# Fitting a nanobody to a bacterial DUF1801 protein

The surface this nanobody covers on its target, a bacterial DUF1801 domain-containing protein, is made of strands, loops and part of a helix. It mixes aromatic rings with polar and positively charged side chains.

Target: MQEFKADNIDQYIALFSPEVQKRLSEIREMVHEQVPGVEETIKYNMPTFFLQGNLLHFAAYKNHIAMYPAPGGDSALAKEIEPYIKGKSTLQFPLKNDLPYDLIRKIIIALVRDHKSRHQIKNQVS

Starting nanobody: QVQLVESGGGLVQAGGSLRLSCVVSGSYSSRDIMGWYRQAPGKQRELVAAIFGEDDTNYVDSVKGRFTISKDNAKKTVYLQMNSLKPEDTADYFCNLENWDNPDDDVWGQGTQVTVSS

Computed backbone of the complex, before any changes:
């Protein structure tokens, strides 16, 4: 599933089953909600969101959806994401279960906050 | 400050093998994304392989089953094992690092040339 080249997120999503497409699209939509004006690209052959630097990557694999990087700095969120952490920096969400969309939204919010803090991004979209 | 130094390129006949190494100097985390890209004359730079986390790797279709990306965190090194080489694999190969904690700009090596003769 990860052996093809997609030039954009639309093309990437289209290569999967309808059930996976729905999940990928919902994650994509959540990012746009949290980061108006974020740019889409493909890096490492996976969907990538960019705002003066890479914000996050996500991809579908045979048995899970991955998101990178895992957020830092919030001990309450760290407890919630612990079951999904692989290694130290990748989140994996098994496709055999319903995705935890409320948690994924919290993850995206935390990643945006961390990103803005590091880059001192002026409100380019406000 | 992070620097990447590639090695292991060279001239090899079709069907042969090479192993590229990329050594990270400076800040390195096992959490960083590491990758190999290549650029043939007159073509755009393209991903060859990337490794992130412990389990996830991505390959471009043309190298899948022939190339293997791996890393040794103790040595701060990412490898590309290239088997069954073809003339179309001829390119400059570049190591890439995206820092886990500061993913603003990629870090790139200077490249190592791979030439595959028929």
């Amino acid at each position: 599933m990860q052996e093809f080249k997609a030039d954009n997120i639309d093309q990437y999503i289209a290569l999967f089953s309808p059930e996976v497409q729905k999940r990928l699209s919902e994650i994509r939509e959540m990012v746009h909600e949290q980061v108006p004006g974020v740019e889409e690209t493909i890096k490492y052959n996976m969907p990538t969101f960019f705002l003066q630097g890479n914000l996050l990557h996500f991809a579908a694999y045979k048995n899970h959806i991955a998101m990178y990087p895992a957020p830092g700095g919030d001990s309450a969120l760290a407890k919630e994401i612990e079951p999904y952490i692989k290694g130290k920096s990748t989140l994996q969400f098994p496709l055999k279960n319903d995705l935890p969309y409320d948690l994924i939204r919290k993850i995206i919010i935390a990643l945006v906050r961390d990103h803005k803090s590091r880059h001192q991004i002026k409100n380019q979209v406000s | 400050q992070v620097q990447l130094v590639e090695s292991g390129g060279g001239l090899v006949q079709a069907g042969g093998s090479l192993r590229l190494s990329c050594v990270v100097s400076g800040s390195y985390s096992s959490r960083d994304i590491m990758g190999w890209y290549r650029q043939a004359p007159g073509k755009q730079r393209e991903l060859v392989a990337a490794i992130f986390g412990e389990d996830d790797t991505n390959y471009v279709d043309s190298v899948k089953g022939r190339f293997t990306i791996s890393k040794d965190n103790a040595k701060k090194t990412v490898y590309l094992q290239m088997n069954s080489l073809k003339p179309e694999d001829t390119a400059d190969y570049f190591c890439n690092l995206e820092n886990w904690d500061n993913p603003d700009d990629d870090v790139w090596g200077q490249g190592t040339q791979v030439t595959v003769s028929s």

All structures and binding effects here are computed, not measured in a laboratory. Numbering is sequential along each chain and follows no antibody scheme. Each mutant is made from and compared with the reference, the best design so far.

## 1. Aspartate 101 to asparagine, asparagine 102 to aspartate

In CDR3, Asp101's backbone hydrogen-bonds to target Arg118, which Asn102 grazes. Would this swap give me a better binder?

Prediction: Yes, and it becomes the reference. The backbone bond survives, while Asp102 meets target Arg118 and forms a salt bridge with Lys122. The negative charge seems better placed for this basic helix.

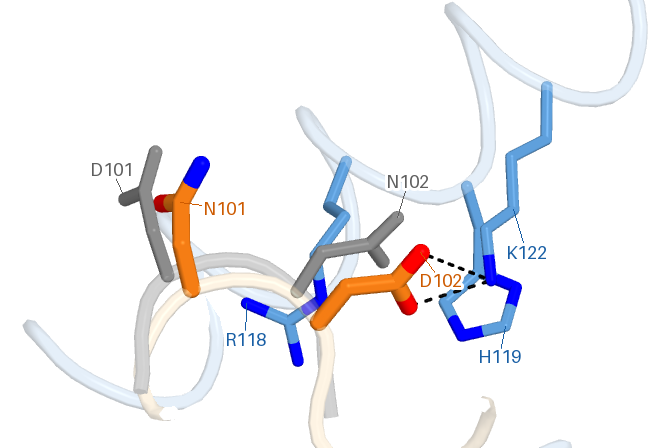
Aspartate 101 to asparagine and asparagine 102 to aspartate (old side chains gray, new orange), with target Arg118, His119 and Lys122 (blue). In every panel, a dashed line is a polar contact in that particular model; the text follows the consensus of the predictions, so the two can differ.

## 2. Asparagine 96 to glutamine, glutamate 98 to phenylalanine

Both CDR3 residues touch target Tyr44. Glu98 also pairs with target Lys43 and hydrogen-bonds to Asn54 and His57. Is it true that these mutations would impair recognition?

Prediction: True, severely. Gln96 still bonds to target Tyr44, but Phe98 only rests against it. Losing the carboxylate's polar network is the likely cost.

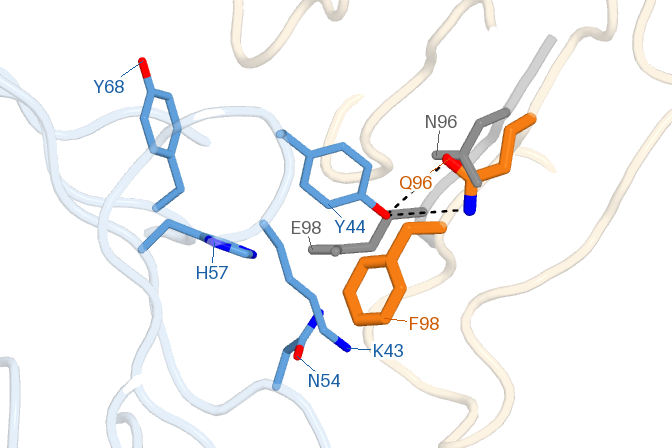
Asparagine 96 to glutamine and glutamate 98 to phenylalanine, with target Lys43, Tyr44 and His57.

## 3. Arginine 31 to tyrosine, glycine 53 to threonine

CDR1's Arg31 lies against target Lys88 and Ser89, and CDR2's Gly53 bonds through its backbone to target Thr90. Would these mutations make a poorer binder?

Prediction: Yes, a poorer one. Tyr31 loses target Lys88, and Thr53 trades the Thr90 bond for contact with target Lys86. Rigid or branched side chains may fit this loop less well.

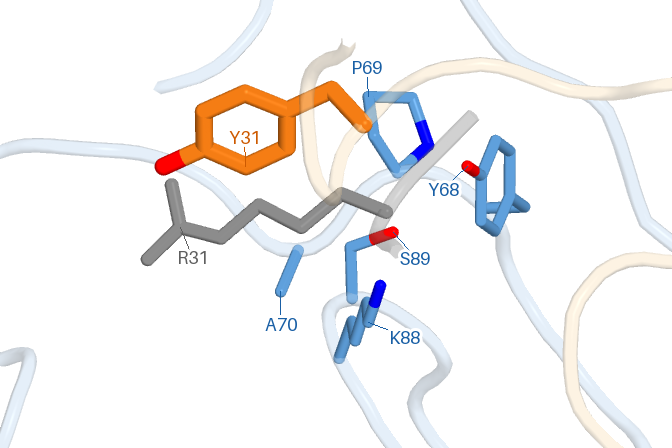
Arginine 31 to tyrosine, with target Tyr68, Lys88 and Ser89.

## 4. Arginine 31 to valine, leucine 97 to phenylalanine

Arg31 also makes backbone bonds to target Tyr68 and Ser89, while CDR3's Leu97 skims target Tyr44. Would ordering this mutant improve my binder?

Prediction: No, it would be worse. Val31, probably too short, holds no steady contact, and Phe97 adds nothing in return.

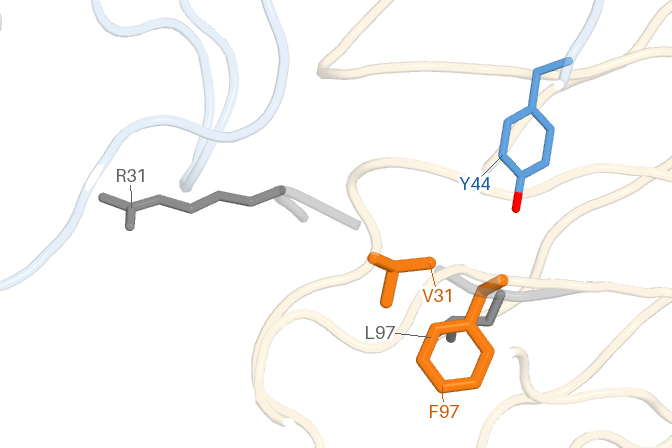
Arginine 31 to valine and leucine 97 to phenylalanine, with target Tyr44 and the old binder overlaid on the new pose.

## 5. Phenylalanine 52 to leucine, aspartate 56 to glycine

In CDR2, Phe52 touches target Met46, Tyr61 and Thr90, and Asp56 hydrogen-bonds to target His64 and Gln92. These mutations would impair recognition: true?

Prediction: True. Leu52 sits against target Met46 and Tyr68, but Gly56 has no side chain to keep those bonds, which may explain the decline.

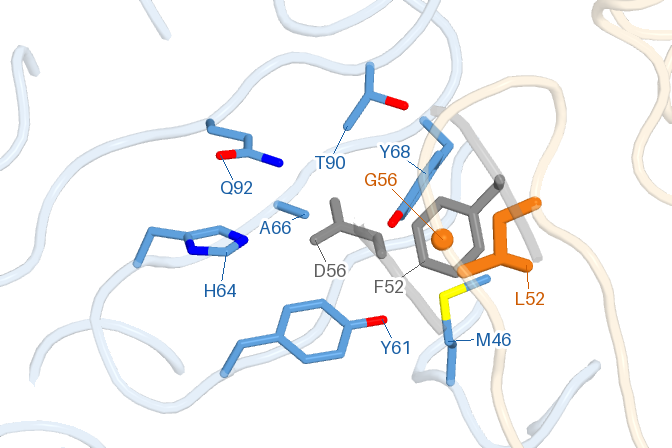
Phenylalanine 52 to leucine and aspartate 56 to glycine, with target Met46, His64 and Gln92.

## 6. Glutamate 98 to arginine, aspartate 104 to glutamate

Glu98 pairs with target Lys43. CDR3's Asp104 pairs with target Lys122 and bonds to His119. With both replaced, would the binder be poorer?

Prediction: Yes. The pose shifts, Arg98 keeps only target Tyr44, and Glu104 disengages. A positive charge near target Lys43 is plausibly unwelcome.

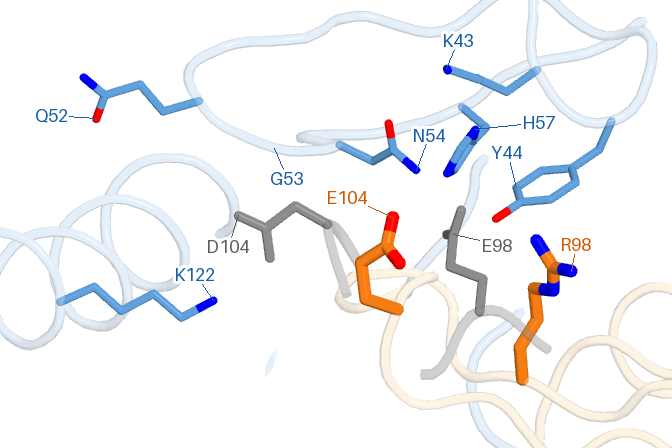
Glutamate 98 to arginine and aspartate 104 to glutamate, with target Lys43, Tyr44 and Lys122.

## 7. Alanine 50 to glycine, aspartate 104 to glutamate

CDR2's Ala50 rests on target Tyr44, while Asp104 holds the target helix. Would this pair give me a better binder?

Prediction: No, a worse one. The pose shifts, Gly50 hardly reaches target Tyr44, and Glu104 again lets go. The missing methyl, the longer acid or both could be responsible.

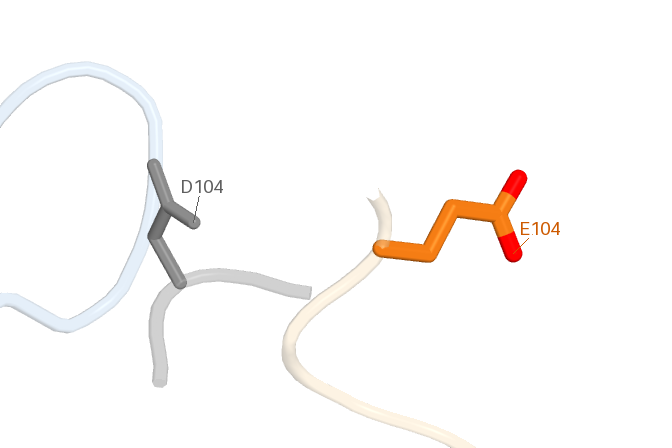
Aspartate 104 to glutamate, with the old binder overlaid on the new pose.

## 8. Phenylalanine 52 to leucine, aspartate 56 to glutamate

Phe52 covers target Met46, Tyr61 and Thr90, and Asp56 bonds to target His64 and Gln92. Is it true that recognition would suffer?

Prediction: True. Glu56 preserves both bonds, but Leu52 touches only target Met46, suggesting that reduced packing contributes.

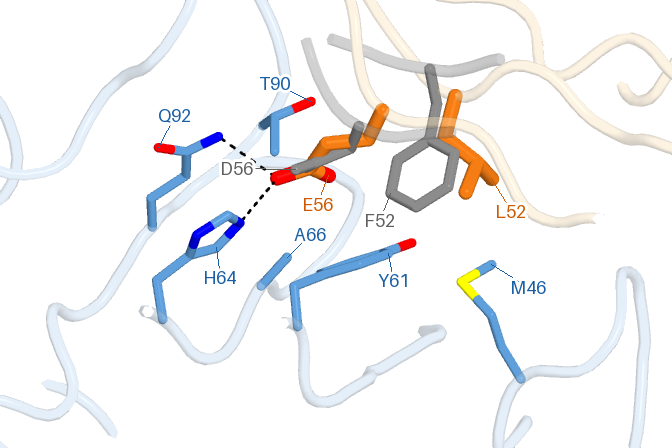
Phenylalanine 52 to leucine and aspartate 56 to glutamate, with target Met46, Tyr61 and His64.

## 9. Isoleucine 33 to glutamate, glutamate 98 to glutamine

CDR1's Ile33 nestles against target Tyr44 and Tyr68, and Glu98 pairs with target Lys43. Suppose both mutations were present: would binding weaken?

Prediction: Yes. In a shifted pose, Glu33 bonds to target His57 but leaves Tyr68, and Gln98 retains only target Asn54. Moving charge from a salt bridge to an aromatic patch is probably costly.

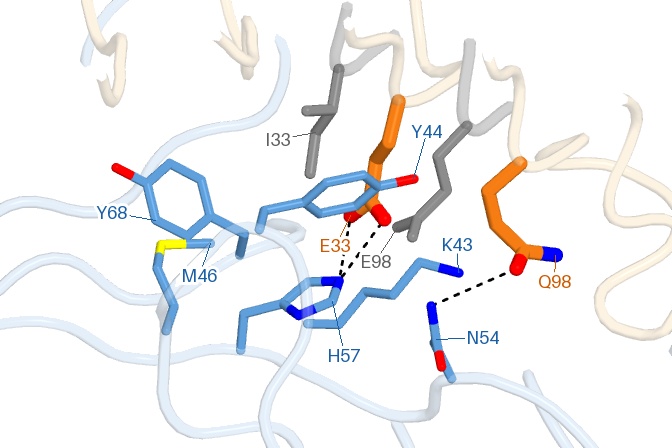
Isoleucine 33 to glutamate and glutamate 98 to glutamine, with target Lys43, Tyr44 and His57.

## 10. Isoleucine 33 to methionine, proline 103 to leucine

Ile33 touches the two target tyrosines, and CDR3's Pro103 touches target Asn54 and Arg118. Would I get a better binder by ordering this?

Prediction: No, a worse one. Met33 adds target His57, while Leu103 exchanges target Asn54 for Lys122. The contacts offer no clear explanation.

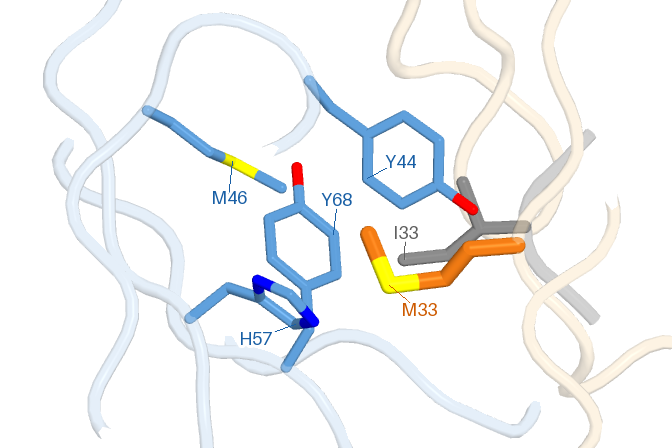
Isoleucine 33 to methionine, with target Tyr44, His57 and Tyr68.

## 11. Isoleucine 33 to phenylalanine, glutamate 54 to phenylalanine

Ile33 occupies the aromatic patch, and CDR2's Glu54 leans on target Gly87. Two new rings would impair recognition: true?

Prediction: True, greatly. Phe33 adds target His57 and Phe54 adds target Lys86, but binder Arg31 loses its backbone bonds. The bulk may disturb the surrounding fit.

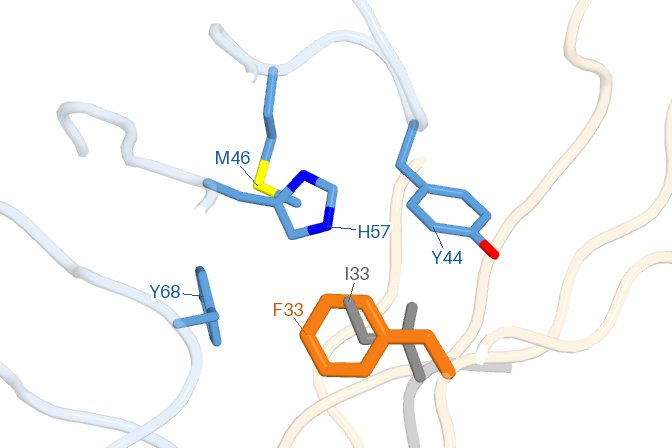
Isoleucine 33 to phenylalanine, with target Tyr44, His57 and Tyr68.

## 12. Serine 30 to arginine, phenylalanine 52 to methionine

CDR1's Ser30 brushes target Gly87, and Phe52 meets target Met46, Tyr61 and Thr90. Would these mutations leave a poorer binder?

Prediction: No, a better one, and the new reference. Arg30 makes little contact, but Met52 lies against target Met46 and Tyr68, and binder Asp56 gains a bond to that tyrosine. Flexible methionine may let CDR2 settle, although binder Arg31 loses its backbone bonds here too.

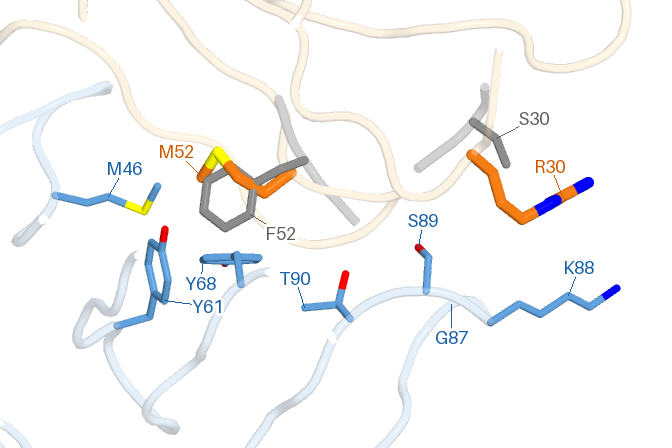
Serine 30 to arginine and phenylalanine 52 to methionine, with target Met46, Tyr68 and Gly87.

## 13. Arginine 30 to aspartate, glycine 53 to phenylalanine

Both binder residues only skim the target loop around Ser89. Would ordering this mutant give me a better binder?

Prediction: No, a far worse one. Asp30 loses contact, Phe53 presses on target Lys86 through Lys88, and binder Asp56 loses its bond to target His64. Replacing glycine may distort CDR2.

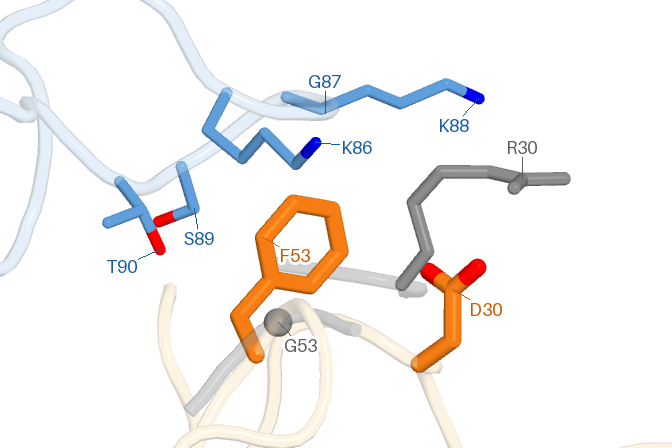
Arginine 30 to aspartate and glycine 53 to phenylalanine, with target Lys86 through Thr90.

## 14. Tyrosine 59 to aspartate, leucine 97 to phenylalanine

CDR2's Tyr59 grazes target Asn45, as Leu97 does target Tyr44. Is it true that recognition would be impaired?

Prediction: True. Neither replacement gains a contact, and binder Asn58 and Asp104 lose bonds to target Tyr61 and His119 respectively. The effect appears indirect.

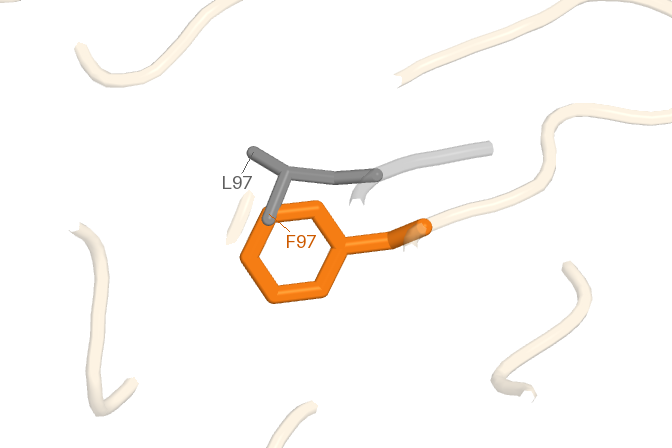
Leucine 97 to phenylalanine in close-up.

## 15. Glutamate 98 to phenylalanine, aspartate 104 to isoleucine

These acids pair with target Lys43 and Lys122 respectively. Suppose both turned hydrophobic: would the binder be poorer?

Prediction: Yes, much poorer. Phe98 touches target Asn54 and Ile104 touches target Lys122, but packing apparently cannot replace their salt bridges and hydrogen bonds.

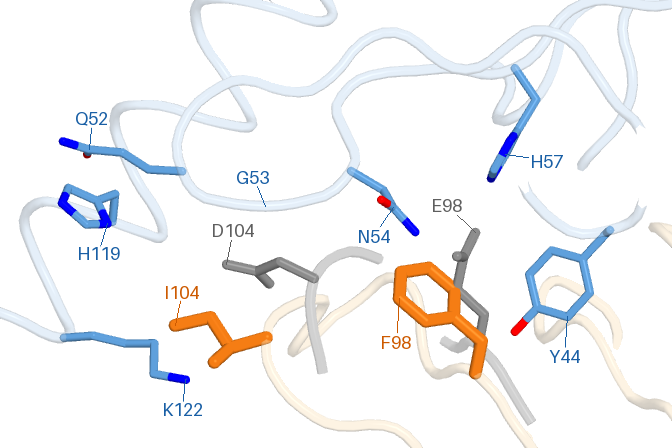
Glutamate 98 to phenylalanine and aspartate 104 to isoleucine, with target Asn54, His57 and Lys122.

## 16. Methionine 52 to proline, asparagine 101 to aspartate

Met52 contacts target Met46 and Tyr68, and Asn101's backbone bonds to target Arg118. Would these mutations give me a better binder?

Prediction: Yes, and both are kept. Pro52 retains both partners, while Asp101 rests on target Arg118 and bonds through its backbone to His119. Binder Arg30 now engages target Lys88 and Ser89. Proline may steady CDR2, and another acid may suit the basic helix.

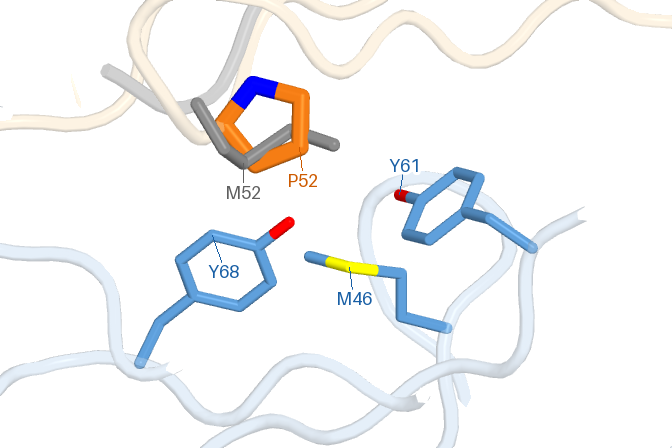
Methionine 52 to proline, with target Met46, Tyr61 and Tyr68.

## Which design comes out best?

Mutant 16 is predicted to bind far better than the start. It carries Arg30, Pro52 and Asp102, with position 101 back to aspartate.

Final nanobody: QVQLVESGGGLVQAGGSLRLSCVVSGSYSRRDIMGWYRQAPGKQRELVAAIPGEDDTNYVDSVKGRFTISKDNAKKTVYLQMNSLKPEDTADYFCNLENWDDPDDDVWGQGTQVTVSS

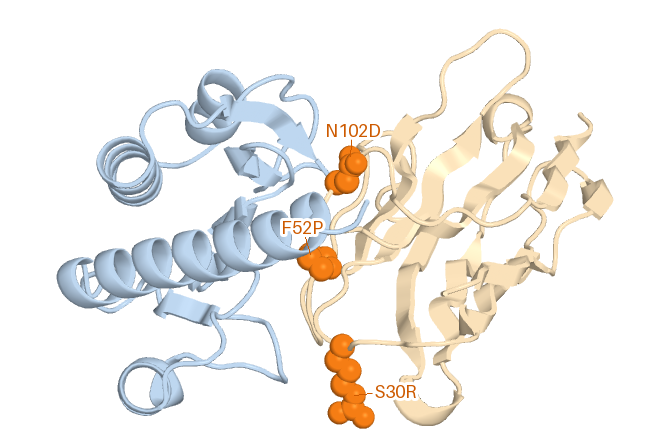
The final complex, with the target pale blue, the binder pale orange and side chains that differ from the start as orange spheres.

## What does this target want from a binder?

Because the mutations come in pairs, single-position preferences are inferences. At the center, the predictions favor binder Glu98 for target Lys43, Asn54 and His57. They favor modest nonpolar side chains against target Tyr44, Met46 and Tyr68: binder Ile33, Ala50, and proline or methionine at 52, though both mutants with leucine there fare worse. Binder Trp100, never varied, adds broad packing.

Around this center, they favor binder Asp56 for target His64 and Tyr68, arginines at 30 and 31 beside the target's Ser89 loop, and aspartates at 101, 102 and 104 near its basic helix. They disfavor replacing binder Glu98 or Gly53, putting a ring or an acid at 33, and lengthening the acid at 104.